The target was a bacterial N-acetyltransferase domain-containing protein.

Target sequence: MIRLAQAQDMDSVVEIWLLASLQSHDFVDASSWWQVQEDLRIRYLDRASIWVCEEQEEIQGFIALVDDYLAALFVRPDRQGCGVGHALLSQAKRLLPVLRAMVYLENDEALRFYRRHGFVIEGEETDPLTGHPLLRIRFVEQPAMLAAAP

Starting minibinder: SEERLNEILRVAARILRASRGESRETRKVVRDAVVDILRSGSQEAVDYQYNKLKEKGLDKFAPFLDPLRRR

All structures, and all judgments of whether a swap strengthened, weakened or preserved binding, were computed rather than measured.

With R17T/R24D, the binder's engagement with the target was predicted to be severely impaired. In the starting design, the initial reference, R17 on helix 1 hydrogen-bonded to the backbone of target Q23 and formed a salt bridge with target D26. Binder R24, on helix 2, sat near target R79. An aspartate there might have eased repulsion, but threonine lacks arginine's reach and charge. The mutant could not be placed reliably, so its contacts were unknown.

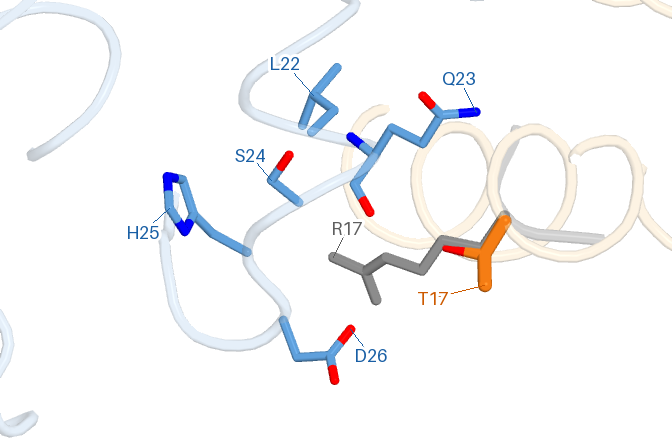
R17T laid onto the reference pose near target Q23 and D26, with the old side chain gray, the new one orange and target residues blue. The close-ups each come from a single predicted structure, whose polar contacts are dashed; a bond that most other predictions lack is treated as absent in the text.

L5A/A12S probably left the binder holding less tightly, according to the prediction. On helix 1, L5 had rested against target A30 and W34, while A12 grazed target L22. No dependable pose emerged, but trimming the leucine plausibly removed hydrophobic contact, and serine may have been a poor neighbour for the target's leucine.

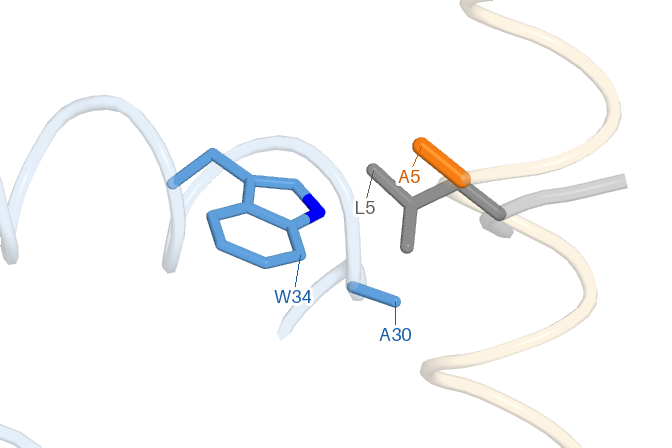
L5A beside target A30 and W34.

Introducing L9S/R20N was predicted to lower binding sharply. L9 on helix 1 had lain against target L22, D29 and A30, and R20, in the following binder loop, had reached target E109 and the Q23 backbone. The mutant's placement was uncertain, though these short polar residues would presumably have given up both nonpolar packing and a salt bridge.

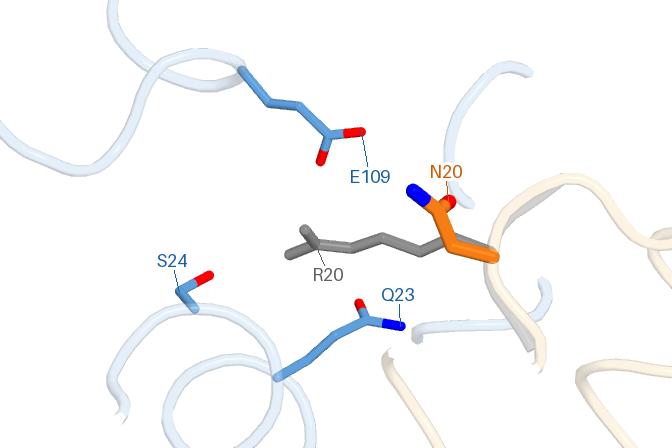
R20N superimposed on the reference pose, with target Q23, S24 and E109.

The computed effect of R20K/R31Y on binding was strongly favorable, and this mutant became the reference. Binder K20 kept the salt bridge to target E109, though not the hydrogen bond to the Q23 backbone. On helix 2, R31 had touched target L19 and paired with E58 and D78, but lay close to the like charge of target R76. Tyrosine traded those salt bridges for packing across target L19, R76, P77 and D78. A broad, neutral ring may have suited this mixed-charge patch better, although neither swap was tested alone.

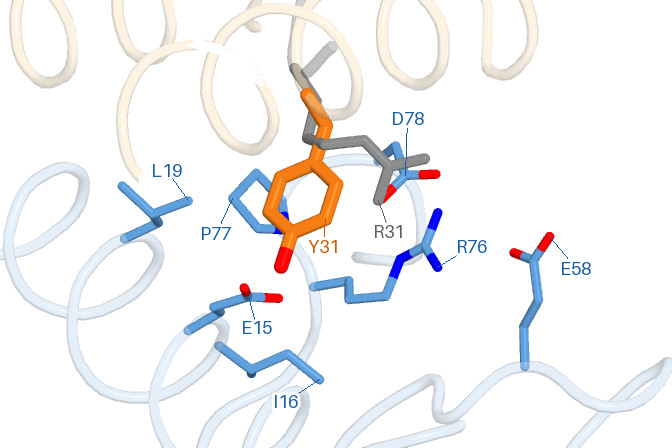
R31Y among target L19, E58, R76, P77 and D78.

Predicted affinity after R17Y/Y31Q was greatly reduced. In the new reference, binder R17 hydrogen-bonded to the backbone of target L22 and leaned on Q23 and D26, whereas tyrosine only brushed the latter pair. Binder Q31 made hydrogen bonds to target D78 but no longer covered R76 or P77. The new polar contacts apparently could not repay the combined losses.

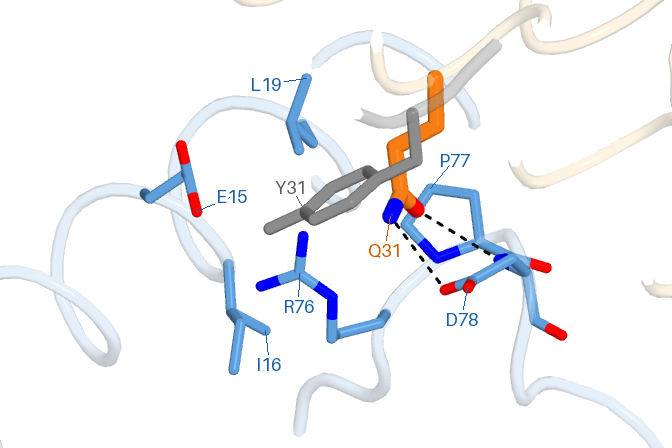
Y31Q with target L19, R76, P77 and D78.

Once the binder took on K20R/Y31F, its engagement was expected to weaken. Binder R20 regained its hydrogen bond to the backbone of target Q23 but lost the E109 salt bridge, while F31 kept the tyrosine's packing partners. The missing bridge or the missing hydroxyl could have been responsible.

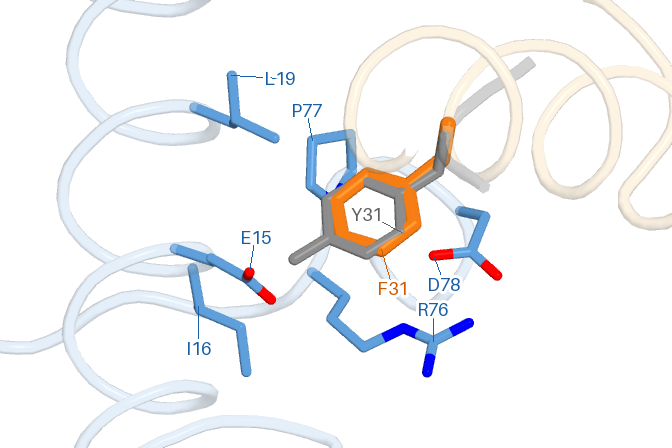
Y31F against target L19, R76, P77 and D78.

In the model, L5I/R27Y left the binder gripping far less tightly. Binder I5 still met target W34, so the more visible change was on helix 2. There R27 had hydrogen-bonded to the target backbone at P77, D78 and Q80, a job suited to its donor-rich guanidinium group. Tyrosine lay against this loop without those bonds, and binder L16 also lost its hold on target Q23.

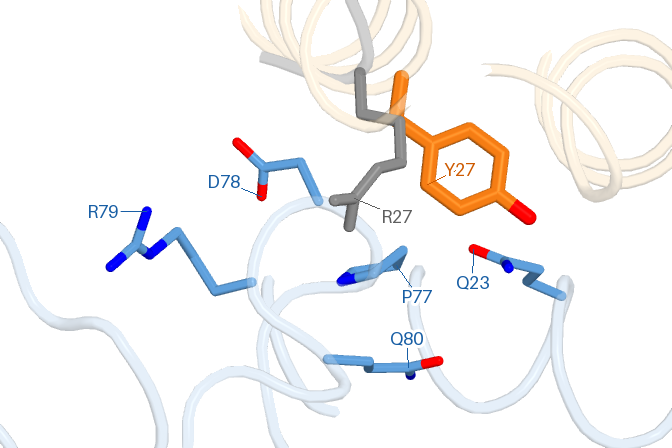
R27Y at the target loop spanning P77 to Q80.

Introducing R24N/R27D lowered predicted binding steeply. Binder R24 had contacted target R79 and C82, whereas asparagine just skimmed D78. Binder D27 still touched target D78 but could not donate the arginine's hydrogen bonds, and it set one carboxylate beside another, which probably added to the cost.

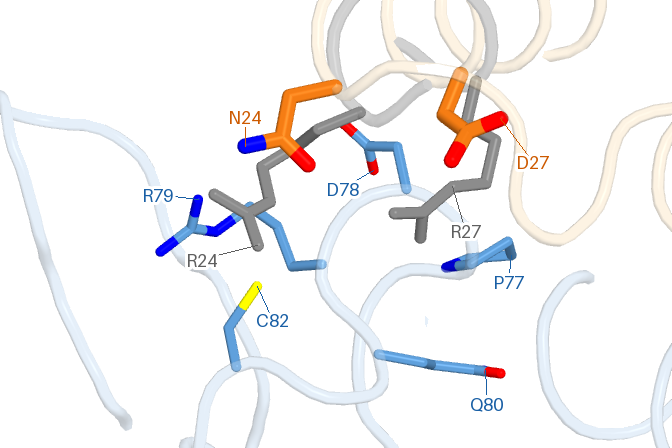
R24N/R27D with target P77, D78, R79, Q80 and C82.

The modelled effect of L38K/G41Q was favorable, and both swaps were carried into the reference. L38 on helix 2 had packed against target L18 and L19; lysine instead formed a salt bridge with target E15, which binder V35 now touched too. Position 41, in a binder loop, made no lasting target contact before or after. The new charge pair was the likelier explanation, though an indirect contribution from the glutamine could not be excluded.

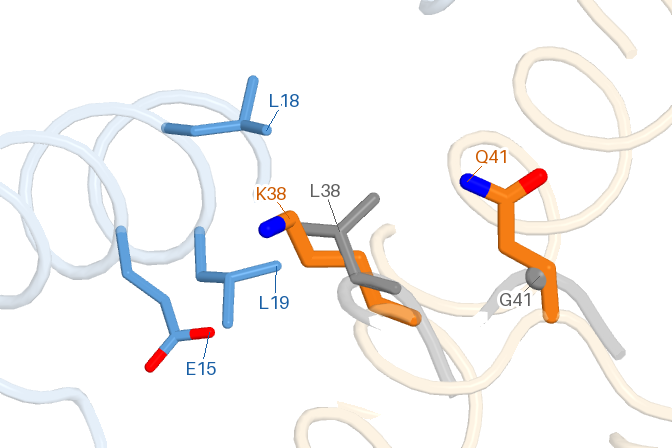
L38K/G41Q with target E15, L18 and L19.

After R10M/Y31V, computed affinity was reduced. R10 on helix 1 had touched target A30, and methionine found no steady partner. Binder V31 kept target P77 and D78 but lost L19 and R76, suggesting that valine was too small to span the patch. Nearby, binder V34 also came away from target L19, and binder R27 lost its bond to the backbone of target D78.

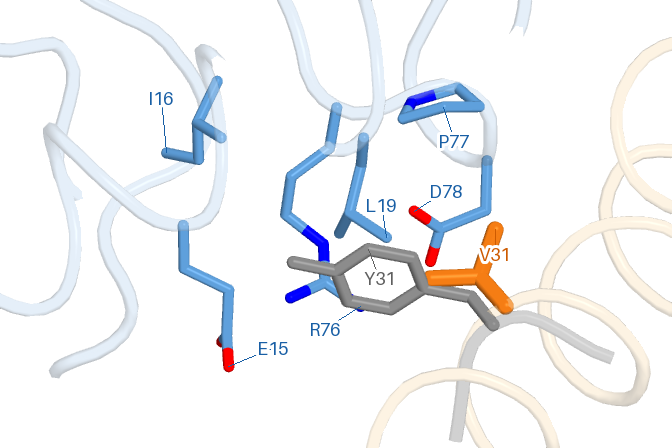
Y31V near target L19, R76, P77 and D78.

With R24E/Y31F, engagement was predicted to suffer badly, and the binder adopted a different pose. Its residue 24 left target C82 for a hydrogen bond to Q37, close to the like charge of E38, while binder F31 landed on target L18, L22 and W34. Since phenylalanine had earlier kept the usual contacts, the glutamate was the more plausible cause of the move.

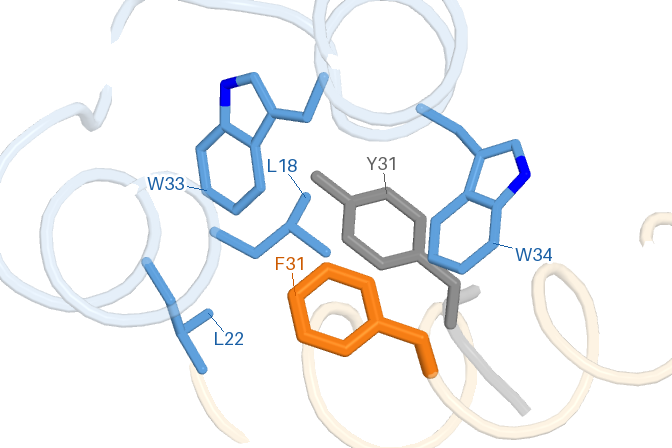
Y31F with target L18, L22, W33 and W34, the reference binder laid onto the new pose.

S19Q/R39N probably left the binder attached about as tightly, by the calculation, and the reference stayed unchanged. Position 19 on helix 1 remained at the fringe of the interface. On helix 2, N39 replaced the arginine's salt bridge to target E15 with a hydrogen bond, perhaps enough while binder K38 supplied the charge.

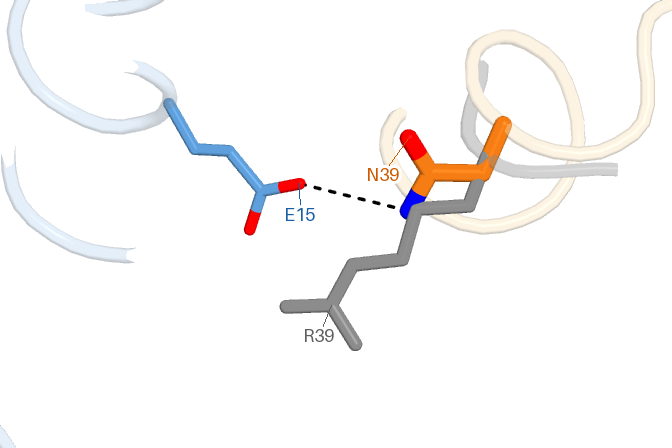
R39N beside target E15.

Introducing R27A/R39W was expected to cut binding drastically, and no trustworthy pose was found. Alanine could not have reproduced binder R27's hydrogen bonds to the target loop, nor tryptophan the salt bridge to target E15. Losing the charge at binder position 39 had just been tolerated, which pointed toward R27A, although tryptophan's bulk might also have hurt.

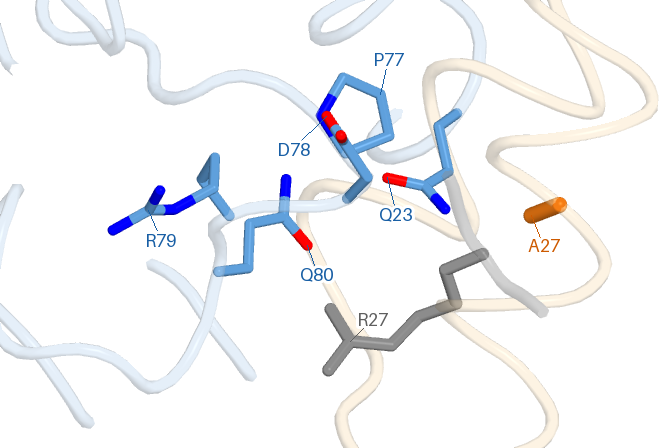
R27A overlaid on the reference pose, with target P77, D78 and Q80.

The predicted effect of A13F/K20R was strongly detrimental. On helix 1, F13 kept alanine's contact with target L22 and extended to D26, while binder R20 paired with both target D26 and E109. However, binder L16 lost its packing against target Q23, and binder R27 its bond to target Q80. The large ring may have disturbed the seating of the helices.

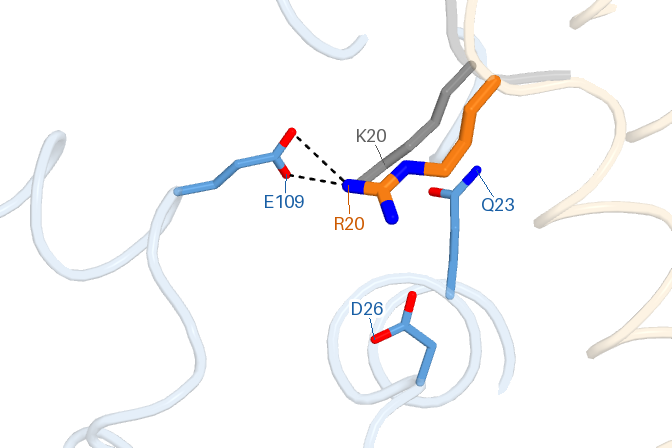
K20R with target Q23, D26 and E109.

Modelled affinity fell after L9W/K28H. Binder W9 added target L19 to the leucine's partners, L18, L22 and W34. On helix 2, H28 hydrogen-bonded to target D78 and removed a positive charge from beside target R76. These changes looked helpful, so the contacts explained the result poorly, apart from the loss of binder R27's bond to the backbone of target D78.

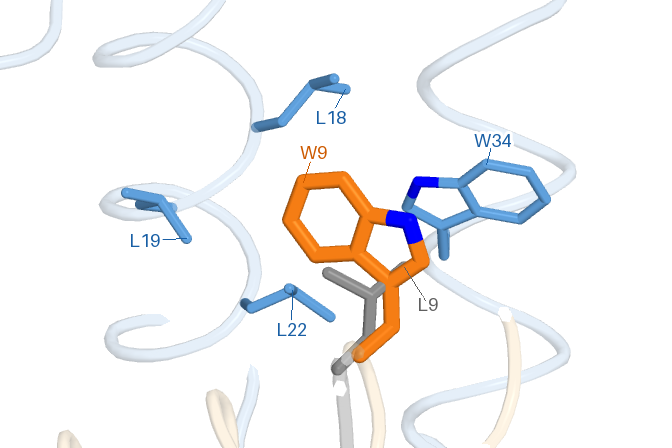
L9W among target L18, L19, L22 and W34.

When the binder took on A13S/L16I, its predicted engagement was much impaired. Serine scarcely reached target L22, where alanine had packed. Further along helix 1, I16 kept the leucine's partners, target L19, Q23 and P77, but its backbone no longer hydrogen-bonded to Q23. Binder R27 also lost its bond to target Q80. Added polarity at one site or β-branching at the other could have unsettled the fit.

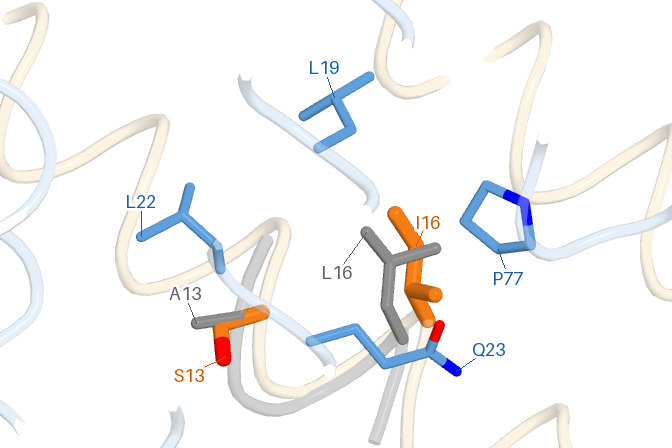
A13S/L16I with target L19, L22, Q23 and P77.

The best design carried R20K/R31Y/L38K/G41Q. It was predicted to bind far better than the start, with a confidently modelled interface.

Final sequence: SEERLNEILRVAARILRASKGESRETRKVVYDAVVDIKRSQSQEAVDYQYNKLKEKGLDKFAPFLDPLRRR

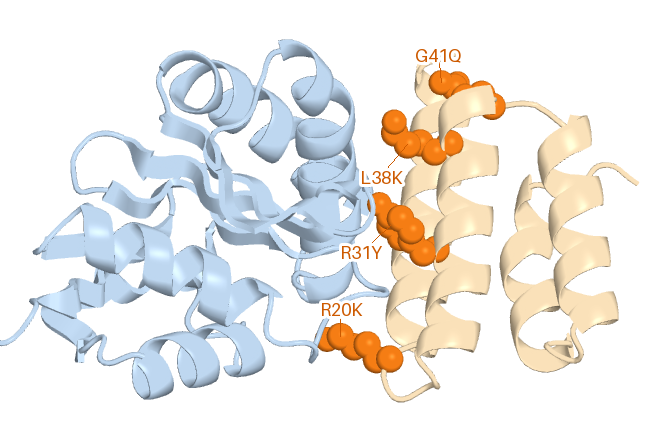
The final complex, with the target pale blue, the binder pale orange and the R20K/R31Y/L38K/G41Q side chains as orange spheres.

Because the swaps came in pairs, preferences at single positions remained inferences. On binder helix 2, the predictions favored arginine at 27 to bond with the target backbone at P77, D78 and Q80, and tyrosine at 31 to cover target L19 and R76 through D78. They also favored lysine at 38 facing target E15, supported by arginine or asparagine at 39. On helix 1, they favored leucines at 5, 9 and 16 and a small alanine at 13, set against the target's hydrophobic stretch of L18, L19, L22 and W34. Long, positive side chains, arginine at 17 and lysine at 20, suited target D26 and E109. The predictions argued against replacing binder R17, R27 or Y31, putting acids at 24 or 27, and making 9 or 13 either polar or bulky. Extra contacts brought no predicted gain when binder R27's hold on the target loop loosened along with them.